Our target was uridine kinase from Flavobacteriales, possibly just one domain of it, and the binder was a nanobody.

The target sequence: MEIKTKIIGISGASASGKTSASKKVINSLNQENTLLISQDCYYKNYNHLSFEQRNHQNFDHPDSLDLRLLETHIKSLQTGIAVDQPIYDFSSHLRQNKTNKIFPKKIIIIEGTLIFSQNFLRQLFDMTIYVDLNQKECLERRIIRDFHERGRSKESILDQYQKTVKPMFEKFVLPGKLYADLIIPGIDNDKEITKIIEYLQEI

The starting nanobody, numbered sequentially rather than by an antibody scheme: QVQLVESGGGLVQAEGSLRLSCLVSGDTSNARTLGWYRQAPGKQREFVARIFSFGALDYADSVRGRFTISKDNSKKTLYLQMGSLQPEDTAVYYCRLISTDLYWGQGTQVTVSS

Backbone model:
Amino acid sequence: MEIKTKIIGISGASASGKTSASKKVINSLNQENTLLISQDCYYKNYNHLSFEQRNHQNFDHPDSLDLRLLETHIKSLQTGIAVDQPIYDFSSHLRQNKTNKIFPKKIIIIEGTLIFSQNFLRQLFDMTIYVDLNQKECLERRIIRDFHERGRSKESILDQYQKTVKPMFEKFVLPGKLYADLIIPGIDNDKEITKIIEYLQEI
Amino acid sequence: QVQLVESGGGLVQAEGSLRLSCLVSGDTSNARTLGWYRQAPGKQREFVARIFSFGALDYADSVRGRFTISKDNSKKTLYLQMGSLQPEDTAVYYCRLISTDLYWGQGTQVTVSS
């Protein structure tokens, strides 16, 4: 019997630990057979807008992402066809002219906050994992990250949180928890990661 | 649309056995994970067992070794074989299907007498 490609979705709030969990899973598997795709590569290319207009887009809304392109790329990889993955520049809010060619693998992990928000993506997953961390901790971690790593003021971070991040989380991200096969904590999750690896290694 | 109908619940004495069935009807082409949950009076609904689309099985610690989940694709039926039943297993048992959408059955009552 041929081994089918397994498509694994890992979602959760911004700063919930979803990326760390995704890396733990992929690093524990045979890397020759695994591929990680980040939702963050698939932000739309608003190259027809000024920088100011791009900078004010609601990046926490599903409309900010080219999720149909992500769907197309996942389906192509499932059928053995390599794809040209976008490279997104977060400082300019534009796609680079260069792309990253990625190749089919037996296990493909898709990670992102909004990947469970759309029916057409949810139908592609063989397993769905929601990384859960309370929103107070997520906000604290986001403040630290955005202040130190991205040069944002605390006032700007909190304003964005109240206006877009929290409402978009409640509307589009949090419901993904209901669609998840597994809910794991964002921290101290080695036991849960071990179980996930065991499920993925069974034929 | 998908419908889930549980059956096989009832009254059983402690240490007894029951087999629950869940008939799955409708469009199951996008079915991913089938499972059983239970809700005791005054408690939250809790996970019991599941089968992932690729065949792996998962059990709650409280039932591991006593319960067995299985399915028969030709009959479109999910089963839960419950053995060594105890009074704390008393609950309404629900079948759940995760697909593109989420589906729950109406539940079947299991009562374990001492």

The site combined helices, strands and loops. The target's loops presented the acidic D126 and D181, its strands the hydrophobic M127 and L182, and its helices residues such as R122, Y179, K195 and Y199. Every structure and binding outcome here was a computational estimate, and none was measured. Each round made one or two swaps in the best design so far, the reference.

Round one swapped R to K at position 50, in CDR2, and D to G at position 101, in CDR3. Predicted binding was weaker. Lysine kept arginine's hydrogen bond to the backbone of the target's D181, and position 101 had only grazed the target. Elsewhere, the binder's R32, S53 and F54 lost contacts with T128, the D126 backbone and K6, respectively. Those losses may have mattered, but neither swap could be blamed individually.

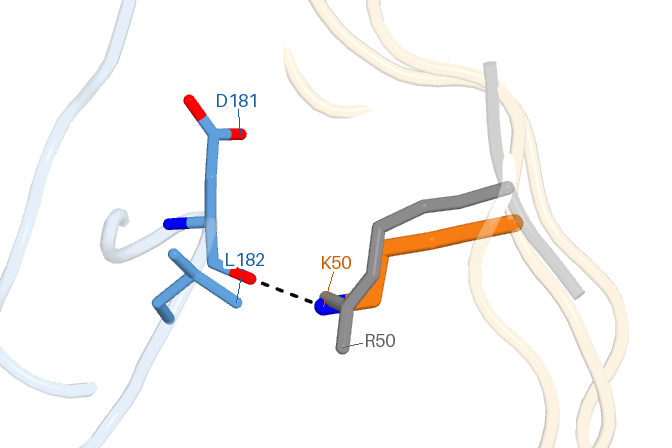
R to K at position 50 beside D181 and L182, with the old side chain gray, the new one orange and target residues blue. These views use one predicted model apiece and draw its polar contacts as dashes; the description keeps to bonds found in a majority of the models.

Round two tried R to P at position 50 and F to E at position 54, both in CDR2, and predicted binding was far weaker. No reliable pose emerged. The binder's F54 had rested against the target's K6, D126, M127 and Y199. Glutamate would bring negative charge near D126, while proline could not replace arginine's hydrogen bond, so either might have been responsible.

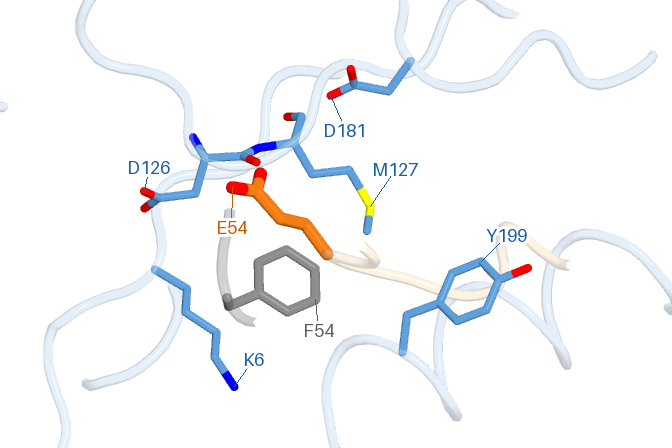
F to E at position 54, laid onto the earlier pose, with the target's K6, D126, M127 and Y199.

In round three, D to E at position 58 weakened predicted binding. This CDR2 aspartate had formed a salt bridge with the target's K195, and had hydrogen-bonded to and leaned against Y199. The variant could not be placed with confidence. Since the charge was unchanged, the extra methylene probably spoiled a fit that depended on length.

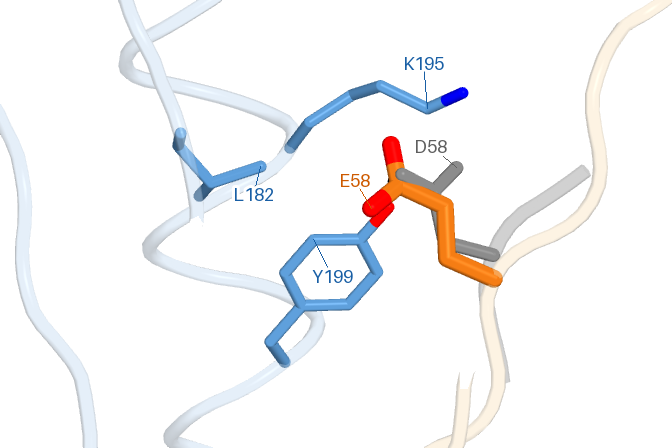
D to E at position 58, with the target's L182, K195 and Y199.

Round four, A to S at position 56 in CDR2, left predicted binding about the same. Serine kept alanine's contact with the target's Y199 and added hydrogen bonds to the Y199 backbone and E202. Such bonds often only repay the cost of pulling a hydroxyl out of water, which may be what happened here.

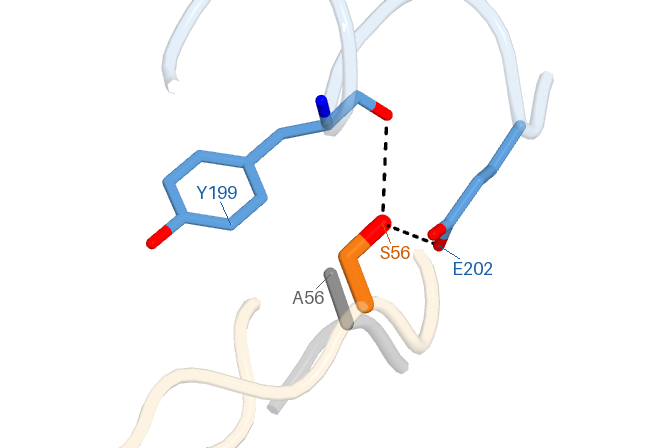
A to S at position 56, with the target's Y199 and E202.

Round five changed CDR1, with N to S at position 30 and T to S at position 33. Predicted binding came out weaker. The binder's N30 had only brushed the target's Q123, whereas T33 had nestled against D181 and hydrogen-bonded to it. Serine retained a hydroxyl but lacked threonine's methyl, a plausible loss, though the uncertain pose and paired swaps left the cause open.

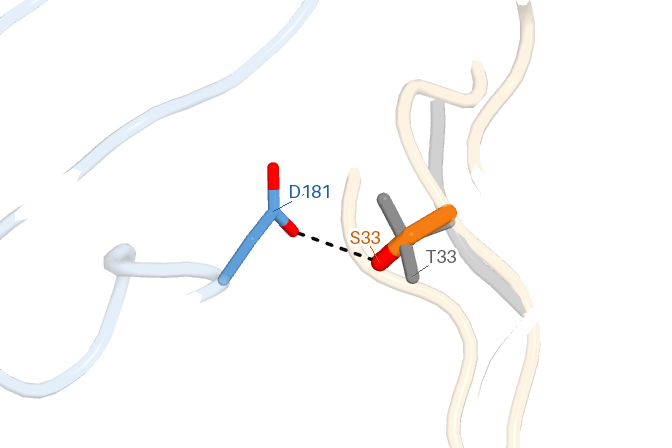
T to S at position 33, beside the target's D181.

With T to W at position 33 in round six, predicted binding was far weaker. The model found no convincing arrangement for the complex. Threonine had sat directly against the target's D181, and the bulky indole probably did not fit that space.

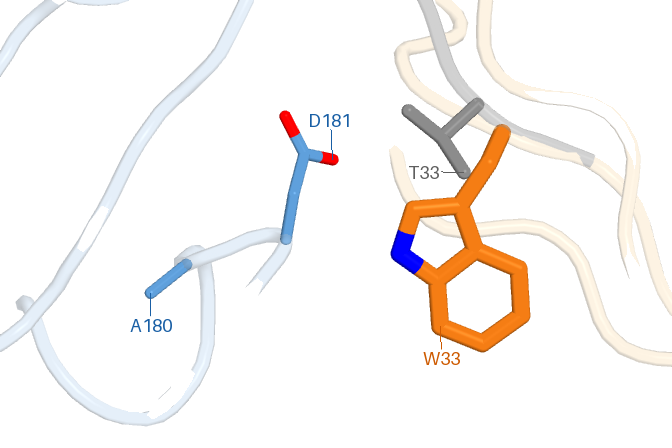
T to W at position 33, with the target's A180 and D181.

Round seven made two CDR2 swaps, F to V at position 52 and F to S at position 54, and gave weaker predicted binding. The binder's F52 had lain against the target's M127, D181, L182 and Y199, with F54 covering the adjoining surface. Without those rings the nanobody docked differently, with valine on Y179 and serine hydrogen-bonded to the L178 backbone. The aromatic pair seemed to help hold the original orientation.

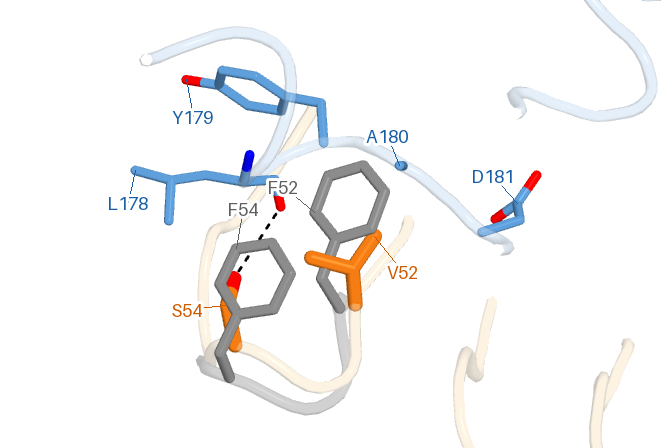
F to V at position 52 and F to S at position 54, with the old binder laid onto the new pose near the target's L178, Y179 and D181.

In round eight, I to A at position 98 strengthened predicted binding, and the variant became the reference. This CDR3 isoleucine had pressed on the target's D181, which alanine hardly reached. The binder's R32 and R50 now packed against D181, although S53 lost its bond to the D126 backbone. Trimming a greasy side chain beside the carboxylate may have let the better-suited arginines settle around it.

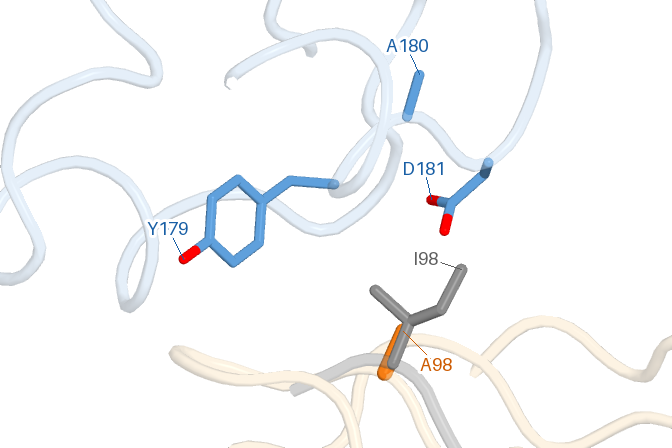
I to A at position 98, with the target's Y179, A180 and D181.

Round nine combined S to N at position 53 with A to V at position 56. Predicted binding was stronger, and both CDR2 swaps were carried forward. Asparagine hydrogen-bonded to the target's D126, which serine had scarcely contacted in the reference. Valine extended alanine's packing from Y199 to E202, while the binder's F54 came away from Y199. A longer polar donor and a fuller hydrophobic side chain each made chemical sense, but their contributions were not separated.

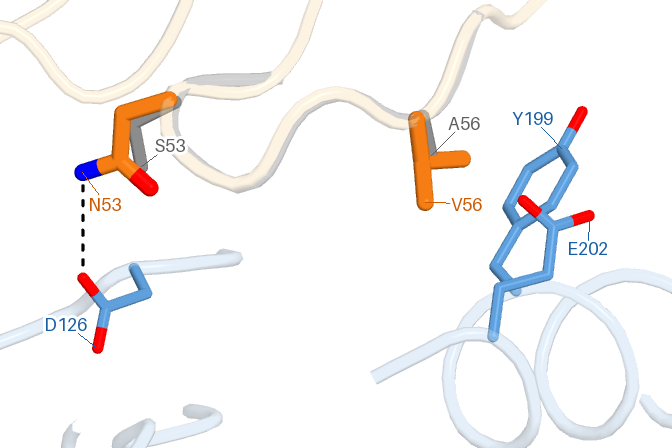
S to N at position 53 and A to V at position 56, with the target's D126, Y199 and E202.

Round ten tried F to P at position 52, and predicted binding became far weaker. Phenylalanine had covered the target's M127 and D181, but the nanobody shifted and proline landed on Y179. Losing the ring was a likely cause, perhaps compounded by proline's constraint on the backbone.

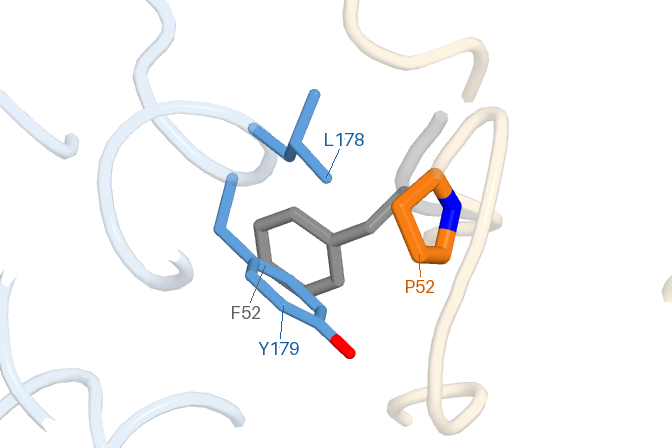
F to P at position 52, with the old binder laid onto the new pose near the target's L178 and Y179.

F to S at position 52, in round eleven, also gave far weaker predicted binding. The pose changed again, leaving serine just within reach of the target's L178. Serine lacks proline's rigidity, so the shared problem appeared to be the missing aromatic surface against M127 and D181.

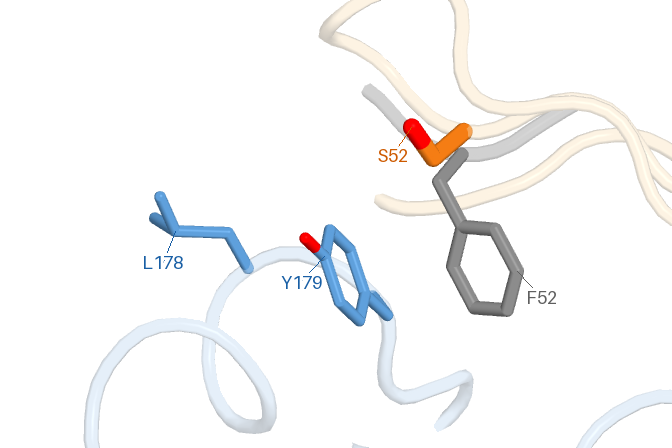
F to S at position 52, with the old binder laid onto the new pose near the target's L178 and Y179.

Round twelve swapped T to G at position 100, in CDR3. Predicted binding grew stronger, making this the new reference. Threonine had packed against the target's N119 and Q123, with a backbone hydrogen bond to R122. Glycine kept that bond and made another to N119, which the binder's D101 now also hydrogen-bonded. Removing the side chain probably let the loop approach this polar helix more comfortably, outweighing the lost hydrogen bond between the binder's T33 and the target's D181.

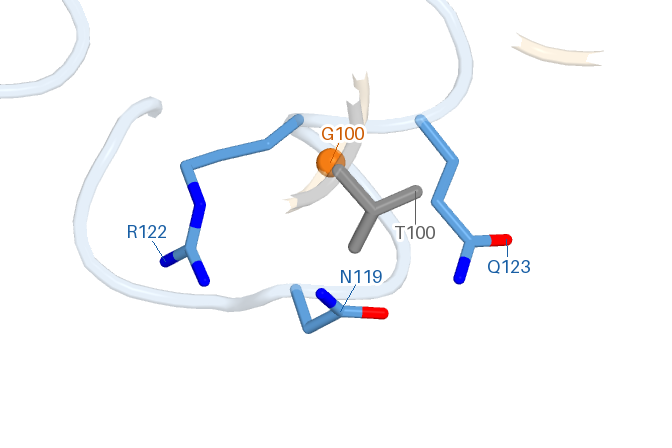
T to G at position 100, with the target's N119, R122 and Q123.

Round thirteen paired N to Y at position 30 with D to K at position 58, and predicted binding was far weaker. Position 30 remained at the fringe, near the target's Q123. Lysine at 58 gave up aspartate's links to K195 and Y199 and lay against L182 instead. The binder's F52 also lost Y199, and R96 its bond to the L178 backbone. Charge reversal beside K195 was the likelier culprit, though it was not tested alone.

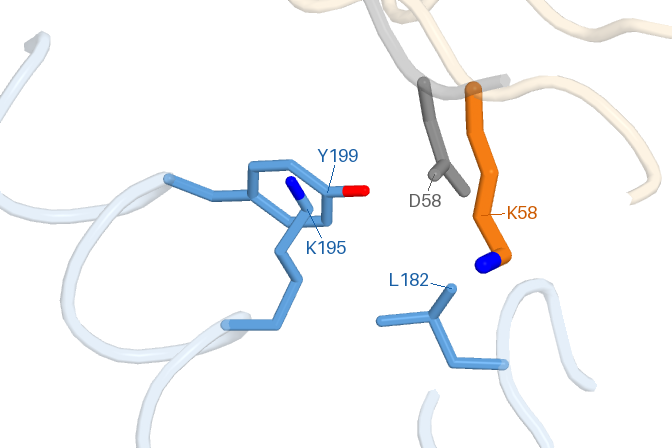
D to K at position 58, with the target's L182, K195 and Y199.

In round fourteen, F to L at position 54 made predicted binding weaker. Leucine kept the ring's contacts with the target's K6, D126 and I203, and added M127. The binder's neighbouring residues shifted, however, with N53 losing its bond to D126 and F52 trading Y199 for L182. Hydrophobicity alone seemed insufficient, and the flat ring may have helped position its neighbours.

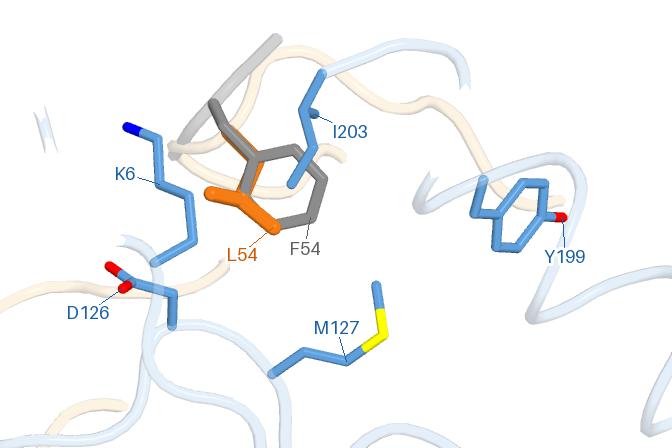
F to L at position 54, with the target's K6, D126, M127 and I203.

Round fifteen, T to K at position 33, weakened predicted binding. Threonine by then made little contact with the target's D181, whereas lysine packed against it and formed a salt bridge, as did the binder's R50. But the binder's R32 rearranged, gaining a salt bridge to D126 and a bond to the Q123 backbone while losing its packing on D126 and its hold on T128. As with tryptophan, a larger residue may have crowded this spot.

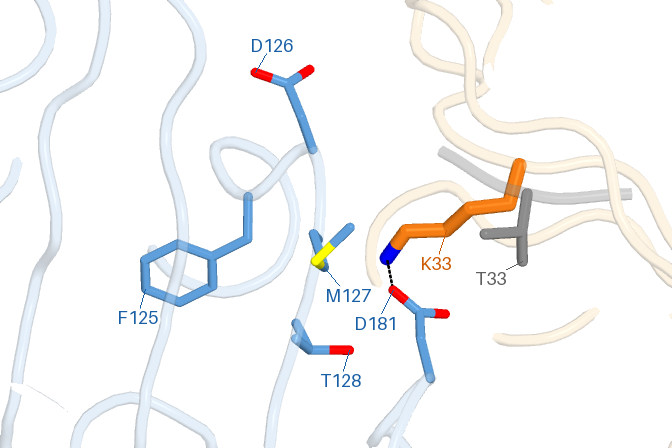
T to K at position 33, with the target's D126, T128 and D181.

The best design overall came from round twelve, with a confidently modelled interface and far stronger predicted binding than the start. It carried S to N at position 53, A to V at 56, I to A at 98 and T to G at 100.

Its sequence: QVQLVESGGGLVQAEGSLRLSCLVSGDTSNARTLGWYRQAPGKQREFVARIFNFGVLDYADSVRGRFTISKDNSKKTLYLQMGSLQPEDTAVYYCRLASGDLYWGQGTQVTVSS

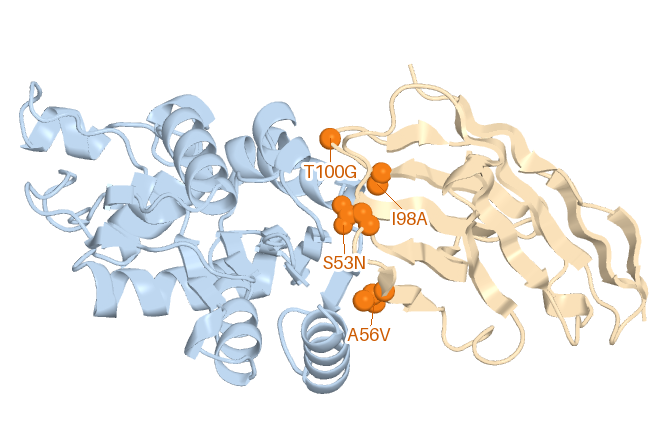
The whole final complex, with the target pale blue, the binder pale orange and the side chains that differ from the start as orange spheres.

So what did this target want? The predictions favored the binder's arginines at 32 and 50 around the target's D181, with R32 also holding T128. They favored phenylalanines at 52 and 54, over the surface running from K6 and D126 to M127 and Y199, and a short acidic side chain at 58, facing K195 and Y199. Asparagine at 53 and valine at 56 were favored as a pair. In CDR3, alanine at 98 and glycine at 100 seemed to make room, while D101 met N119 and R122, and R96 and L102 held the stretch at L178 and Y179.

The predictions argued against replacing either aromatic ring, lengthening or reversing the charge at 58, and putting anything bulky in place of threonine at 33. They also gave no automatic reward for an extra hydrogen bond or salt bridge, especially one that disturbed a neighbour's fit.